# Antibody Fv variants against a bacteriocin immunity protein

The target was a bacteriocin immunity protein from Bacillota.

Target sequence: MRNGGQLTSQEFEEIKMLACKAIRASNKKSAEPFIKRLDFMQKTLDIEPYKRNVLAELVSYVSAASGRVSDKEHWIGAVNQSLFKLEPSSEDIGEMI

Starting Fv, with VH and VL each numbered sequentially: VH: QVQLQESGPGLVKPSETLSLTCTVSGFSVTSHSLHWVRQAPGKGLEWLGVIYTDGDTDYNTPFTSRLTISVDTSKNQFSLKLSSVTAADTAVYYCARFKSSTLDHWGQGTLVTVSS VL: EIVLTQSPDFQSVTPKEKVTITCRASQSVGIYLHWYQQKPDQSPKLLIKHASKLVSGIPSRFSGSGSGTDFTLTINSLEAEDAATYYCQQALLGPLTFGQGTKLEIK

Predicted structure:
Amino acid sequence: MRNGGQLTSQEFEEIKMLACKAIRASNKKSAEPFIKRLDFMQKTLDIEPYKRNVLAELVSYVSAASGRVSDKEHWIGAVNQSLFKLEPSSEDIGEMI
Amino acid sequence: QVQLQESGPGLVKPSETLSLTCTVSGFSVTSHSLHWVRQAPGKGLEWLGVIYTDGDTDYNTPFTSRLTISVDTSKNQFSLKLSSVTAADTAVYYCARFKSSTLDHWGQGTLVTVSS
Amino acid sequence: EIVLTQSPDFQSVTPKEKVTITCRASQSVGIYLHWYQQKPDQSPKLLIKHASKLVSGIPSRFSGSGSGTDFTLTINSLEAEDAATYYCQQALLGPLTFGQGTKLEIK
């Protein structure tokens, strides 16, 4: 009954772009708009619970990787792992037609 | 089929709490974020707040001290309480579902009048 | 908070004419801008989603365009049943915000 949908390729590419922009921002203030958009997407996208949980973790990791941080490379690794878990398969994309 | 319906008292006295319930069918209150929007007579639409699927809430700035949105999963309902009402809170109140980044289904609305 | 400003506030129009309503956002909302129609004593009805995508069941005389900060709703050949108030709404970020509305009346 409460099955969410699949993450679309467009949604995934937006998530990836936002994560990248937040991590590459010069400081936390500059990263904030991208993190706010990611958080809003996490809370409002109609996606399956597993993907929603991975996206919630992603938002946390992106926040931890942004700005001045001592373990930036570790958090970027966590971000990349979350992005891998979120990525739609090419077979799922083809079935959307 | 997706339906939302507001219910509650149509008349509330000043300084009291306005309380409304939205009963939903065709989907679970836990599967989408759920929003309250109001419209004063002859005026535009004003977003009040949201309850997200994880139970977290966000309220529009003017209402942060007076508004509570909650969900009852056993009844498949979500509710609005607005405290310390005045005549300015007289409006039609709508509940709505957020899906695919749109408010895709709205209730029919219920008029609440704040009057002595 | 993202402020949406519609223009005009009110327009009295003749049937069959082309109607254009604009919405300007205080900051970019990308394509996350939607249009609603509200007839008297009814709840709002979604017309256009994601700036330009016509909702199923909505007549093809309605169209939307724009991205970023400047958006347009067009009714290419106005019909009497189109007399209503039209709202733009952004869904990029909470709080969700609406334009102030544009009321169309038939001459």
């Amino acid at each position: 009954m409460r099955n969410g949908g699949q993450l679309t390729s467009q949604e995934f590419e937006e998530i990836k772009m936002l994560a990248c922009k937040a991590i590459r921002a010069s400081n936390k203030k500059s990263a904030e708009p991208f993190i706010k958009r990611l958080d809003f997407m996490q809370k409002t996208l109609d996606i399956e619970p597993y993907k929603r949980n991975v996206l919630a973790e992603l938002v946390s990791y992106v926040s931890a990787a942004s700005g001045r941080v001592s373990d930036k490379e570790h958090w970027i690794g966590a971000v990349n792992q979350s992005l891998f878990k979120l990525e739609p398969s090419s077979e799922d994309i083809g079935e959307m037609i | 089929q997706v339906q939302l319906q507001e219910s509650g008292p149509g008349l509330v006295k000043p300084s009291e709490t306005l309380s409304l319930t939205c009963t939903v069918s065709g989907f679970s209150v836990t599967s989408h974020s759920l929003h309250w929007v109001r419209q004063a007579p002859g005026k535009g639409l004003e977003w009040l707040g949201v309850i997200y699927t994880d139970g977290d809430t966000d309220y529009n700035t003017p209402f942060t001290s007076r508004l509570t949105i909650s969900v009852d999963t056993s009844k498949n309902q979500f509710s609005l309480k607005l405290s310390s009402v005045t005549a300015a809170d007289t409006a039609v109140y709508y509940c709505a579902r957020f899906k695919s980044s749109t408010l895709d289904h709205w209730g029919q609305g219920t008029l609440v009048t704040v009057s002595s | 908070e993202i402020v949406l400003t519609q223009s005009p506030d009110f327009q009295s129009v003749t049937p069959k004419e082309k109607v254009t309503i604009t919405c300007r956002a205080s900051q970019s909302v990308g394509i996350y801008l939607h249009w609603y129609q509200q007839k008297p004593d009814q709840s709002p009805k979604l017309l256009i989603k994601h700036a330009s995508k016509l909702v199923s069941g909505i007549p093809s005389r309605f169209s939307g365009s724009g991205s970023g900060t400047d958006f347009t709703l067009t009714i290419n050949s106005l019909e009497a049943e189109d007399a209503a108030t039209y709202y733009c709404q952004q869904a990029l970020l909470g709080p969700l915000t609406f334009g102030q509305g544009t009321k169309l009346e038939i001459k």

Nothing was measured experimentally; all structures and binding effects were computational predictions.

## 1. VH F98L

VH F98L was predicted to diminish binding sharply. In the starting design, this CDR-H3 phenylalanine rested against target F40 and T44; with leucine, the Fv could not be placed reliably. The smaller side chain probably could not replace the ring's broad contact with the helix.

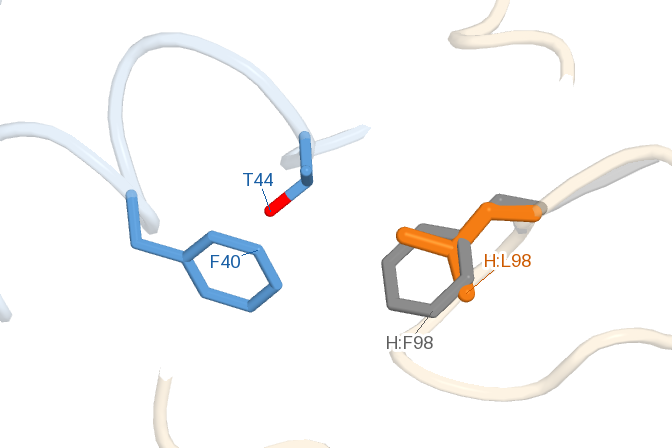
VH F98L beside target F40 and T44, with the old side chain in gray, the new one in orange and target residues in blue. The close-ups each come from a single predicted structure, whose polar contacts are dashed; the text counts only contacts that most of the models share.

## 2. VH S33L/T53Q

Together, VH S33L/T53Q greatly diminished predicted binding. VH S33 in CDR-H1 had grazed target T44, and VH T53 in CDR-H2 had grazed target K43 and R52. The variant had no dependable binding geometry. Larger side chains may have crowded the interface, though neither swap was tested alone.

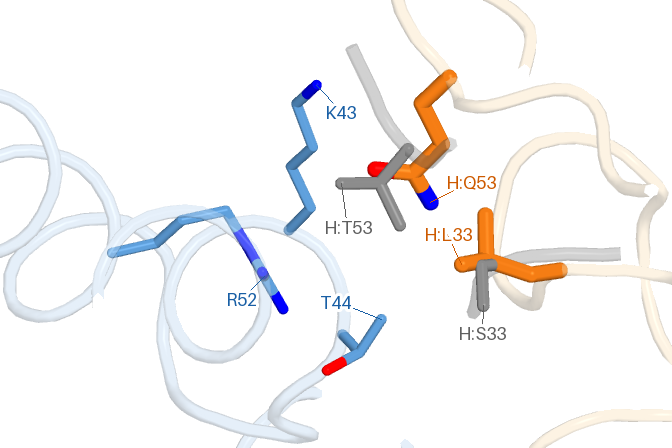
VH S33L/T53Q with target K43, T44 and R52.

## 3. VH D54N

The swap VH D54N was predicted to boost binding, and this variant became the parent for subsequent trials. Neither residue at this CDR-H2 position held a steady target contact, and the salt bridge from VH D56 to target K43 was lost. The swap removed a negative charge, but the contacts did not explain the gain.

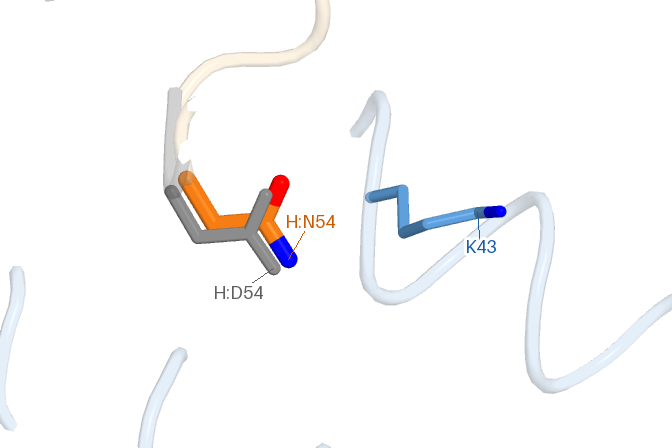
VH D54N with target K43.

## 4. VL A91G/L92F

Predicted binding diminished with VL A91G/L92F. In CDR-L3, position 91 still brushed target R37 and F40, while position 92 kept its packing and backbone hydrogen bond with R37. VH T53 gained a hydrogen bond to target R52. The contacts left the decline unexplained, although glycine may have loosened the loop.

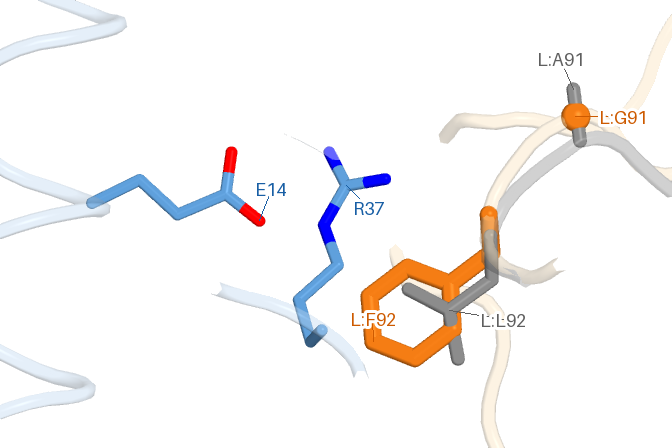
VL A91G/L92F with target E14 and R37.

## 5. VH S33A

VH S33A was predicted to diminish binding relative to the parent. Alanine touched target T44 as lightly as serine had, and VH T53 gained a hydrogen bond to target R52. Neither observation accounted for the loss; the serine hydroxyl perhaps helped shape the binder's own loops.

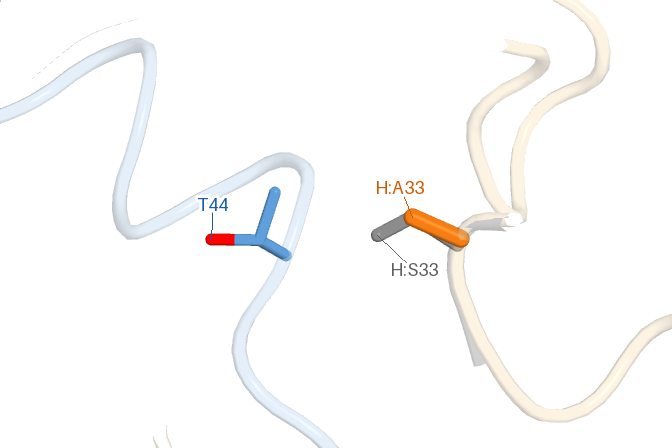
VH S33A beside target T44.

## 6. VL Y32F

With VL Y32F, binding was predicted to diminish steeply. The CDR-L1 tyrosine had lain against target E14 and R37 and hydrogen-bonded to both. Phenylalanine kept the ring but gave no trustworthy complex, suggesting that a ring without its hydroxyl suited this charged patch poorly.

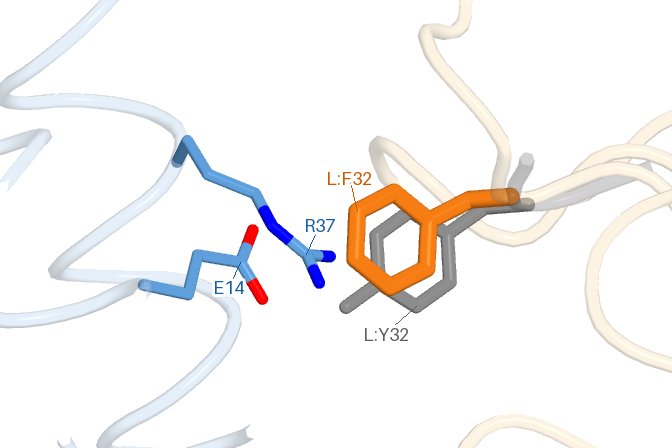
VL Y32F beside target E14 and R37.

## 7. VH Y52D

The swap VH Y52D greatly diminished predicted binding. The CDR-H2 tyrosine had packed against target K43 and T44, whereas the aspartate variant could not be positioned with confidence. Even beside a lysine, a short acidic side chain apparently could not substitute for the ring's surface.

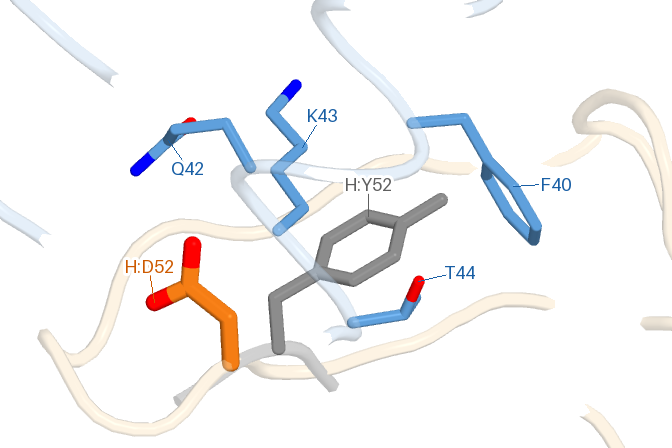
VH Y52D with target F40, Q42, K43 and T44.

## 8. VL A91E

VL A91E was predicted to diminish binding severely. Alanine had made only glancing contact with target R37 and F40, and glutamate left the binding mode uncertain. Although glutamate can pair with arginine, this position probably lacked room for a long, charged side chain.

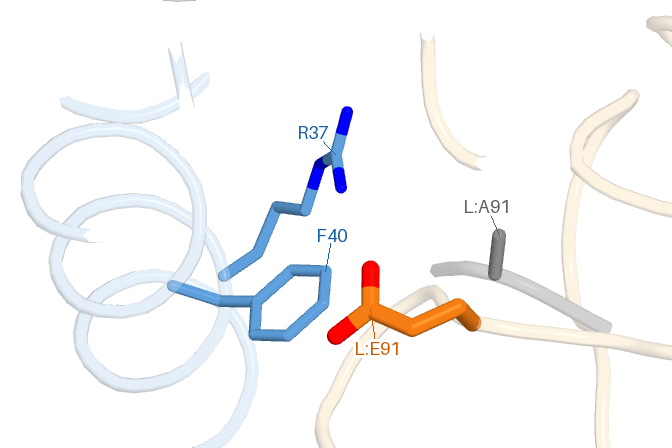
VL A91E laid onto the parent's pose, with target R37 and F40.

## 9. VH K99R

Predicted binding was essentially unchanged by VH K99R, so the parent was retained. The CDR-H3 lysine had scarcely reached target D46, while arginine formed a salt bridge with it. The cost of removing water from the charges may have offset the new attraction.

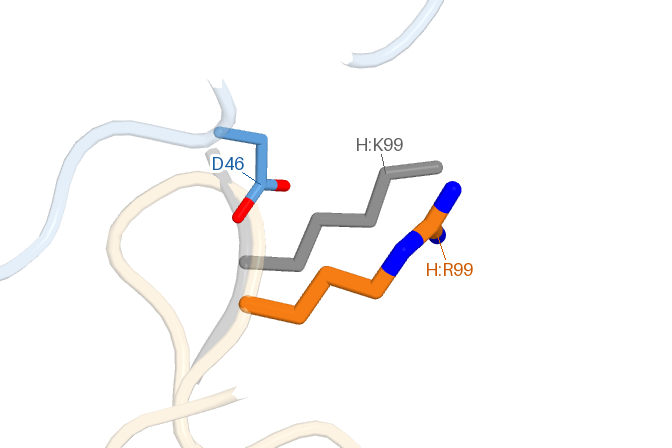
VH K99R beside target D46.

## 10. VH Y52W/F98S

Combining VH Y52W/F98S was predicted to diminish binding drastically. The original rings had together covered target F40, K43 and T44, and no reliable arrangement emerged after the swaps. Given trial 1, losing VH F98 could have been enough, so the effect of tryptophan remained unknown.

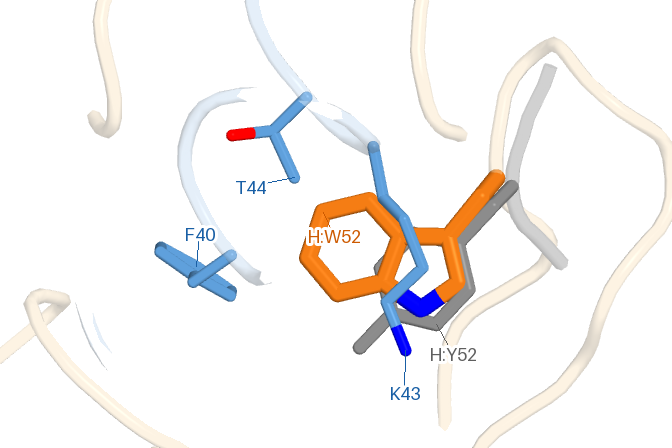
VH Y52W laid onto the parent's pose, with target F40, K43 and T44.

## 11. VH D56L/VL Y32V

Binding was predicted to diminish with VH D56L/VL Y32V. VH position 56 lost its faint contact with target K43. VL V32 merely brushed target R37, giving up tyrosine's packing and hydrogen bonds with target E14 and R37. Elsewhere, VL A91 gained a backbone hydrogen bond to target R37, and VL L96 settled against target F40.

The decline was milder than for VL Y32F, so the hydroxyl was not indispensable for a modelled complex. The new contacts may have partly compensated, but the two swaps could not be separated.

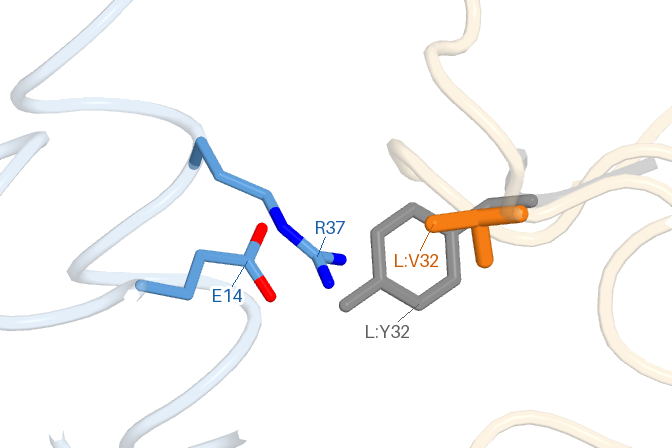
VL Y32V with target E14 and R37.

## 12. VH S31H

VH S31H left predicted binding about the same and was not kept. The CDR-H1 serine had skimmed target D46 and R52; histidine instead packed against target N3 and hydrogen-bonded to it. VH T53 also gained a hydrogen bond to target R52. Contacts so near the target's N-terminus may have been too mobile to add much.

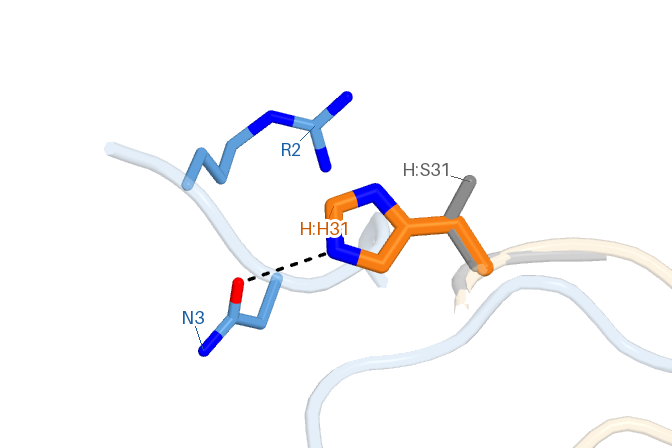
VH S31H with target R2 and N3.

## 13. VH Y52L/VL L92F

The pair VH Y52L/VL L92F sharply diminished predicted binding. In the parent, VH Y52 lay against target K43 and T44, and VL L92 engaged target R37. The variant had no convincing placement. Loss of the VH tyrosine was a plausible cause, in line with trial 7, though neither swap was isolated.

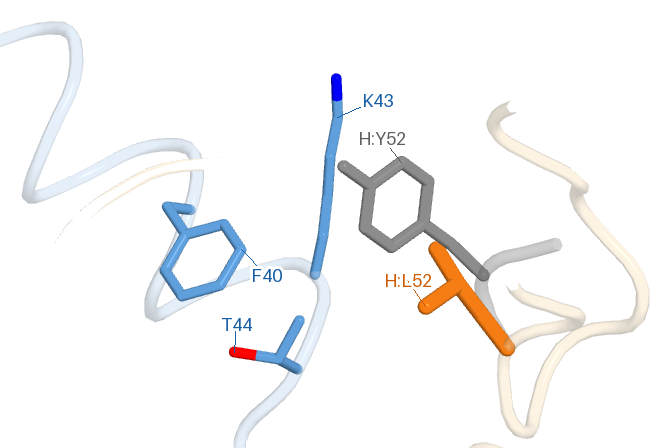
VH Y52L beside target F40, K43 and T44.

## 14. VL G94P

VL G94P was predicted to boost binding and joined VH D54N in the parent. Glycine had only grazed target F40, whereas proline packed against it. VH Y52 also reached that ring, and the salt bridge between VH D56 and target K43 returned. Proline probably supplied nonpolar surface while stiffening CDR-L3.

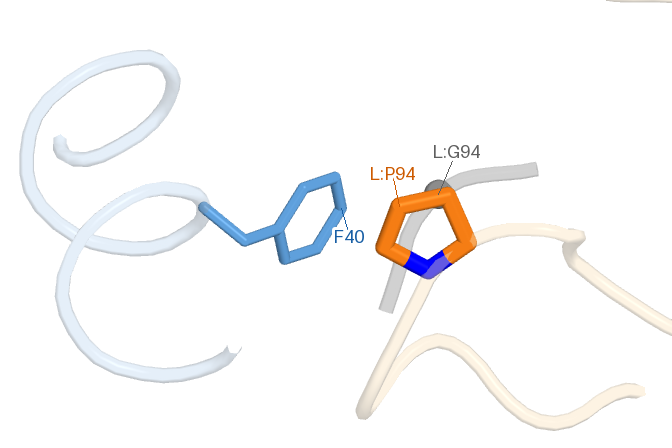
VL G94P beside target F40.

## 15. VL P94I

Against the new parent, VL P94I diminished predicted binding. Isoleucine still packed against target F40, but neighbouring VL L93 lost its packing with target K36. This suggested that proline's constraint on loop shape mattered in addition to its hydrophobic contact.

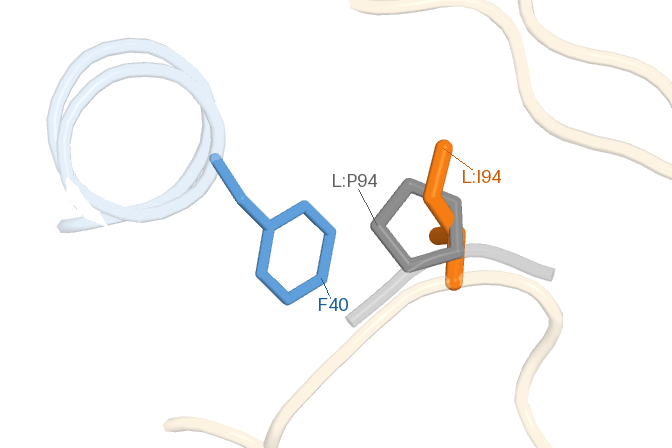
VL P94I beside target F40.

## 16. VL L92Y/L93V

The swaps VL L92Y/L93V were predicted to boost binding, and both were carried forward. VL Y92 preserved the packing and backbone hydrogen bond with target R37, and VL V93 still lay against target K36 and R37.

The added contacts arose nearby: VL P94 gained packing and a backbone hydrogen bond with target K36, and VL L96 packed against target F40. The pair may have seated CDR-L3 more closely on the helix, but neither swap could be credited alone.

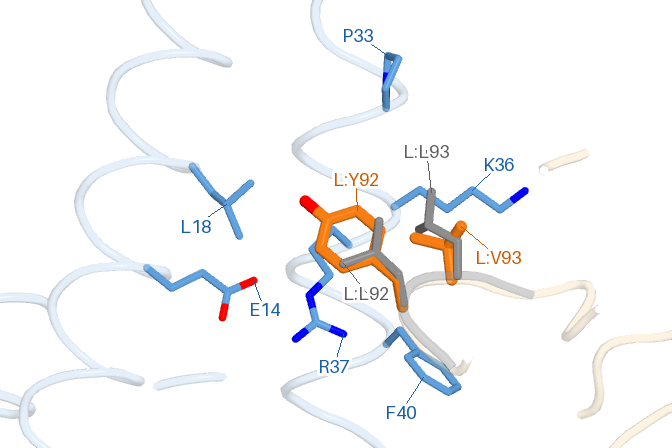
VL L92Y/L93V with target E14, L18, P33, K36, R37 and F40.

## 17. VH L34H

No appreciable change in binding was predicted for VH L34H, and the parent stayed as it was. Neither leucine nor histidine at this CDR-H1 position made steady contact with the target, which was consistent with the neutral result.

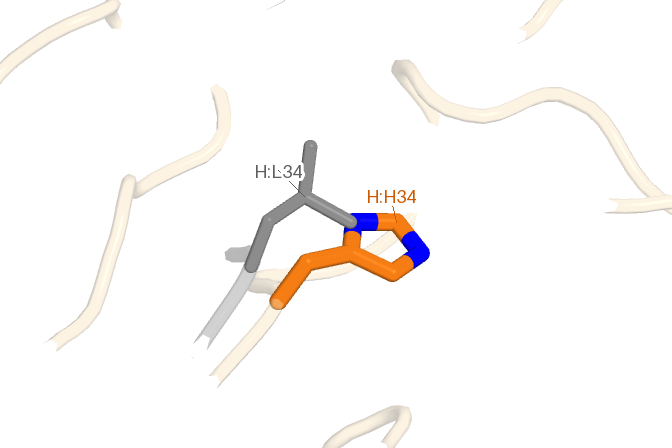
VH L34H, with no target residue close enough to be drawn.

## Final design

The best design was the variant from trial 16, carrying VH D54N and VL L92Y/L93V/G94P. Together these swaps were predicted to boost binding greatly over the start, and the interface was modelled with confidence.

Final Fv: VH: QVQLQESGPGLVKPSETLSLTCTVSGFSVTSHSLHWVRQAPGKGLEWLGVIYTNGDTDYNTPFTSRLTISVDTSKNQFSLKLSSVTAADTAVYYCARFKSSTLDHWGQGTLVTVSS VL: EIVLTQSPDFQSVTPKEKVTITCRASQSVGIYLHWYQQKPDQSPKLLIKHASKLVSGIPSRFSGSGSGTDFTLTINSLEAEDAATYYCQQAYVPPLTFGQGTKLEIK

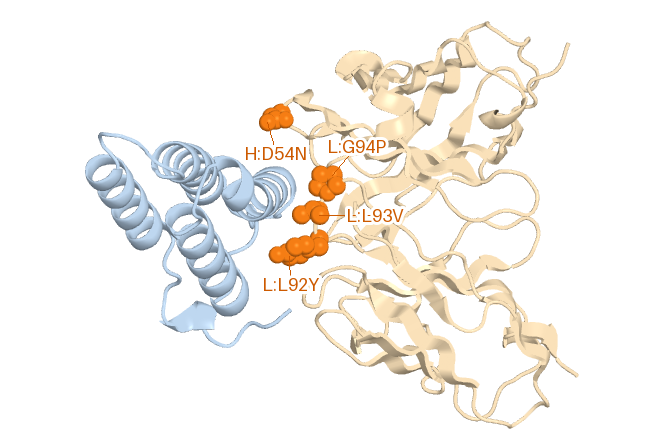
The whole final complex, with the target in pale blue, the binder in pale orange and side chains that differ from the start as orange spheres.

## What the target wanted from a binder

The predictions favored close packing along the target helix bearing K36, R37, F40, K43 and T44. Aromatic rings at VH Y52 and F98 covered the patch around target F40 and T44, with acidic VH D56 pairing with target K43. VL Y32 offered both a ring and a hydroxyl to target E14 and R37.

In CDR-L3, the preferred combination was tyrosine at 92, valine at 93 and a rigid proline at 94, with nonpolar VL L96 also meeting target F40. Asparagine was favored over aspartate at VH 54, for reasons the contacts did not reveal.

The predictions argued against replacing VH Y52, VH F98 or VL Y32, and for retaining the small VH S33 and VL A91. Extra polar contacts to target N3, D46 or R52 came with no net predicted benefit.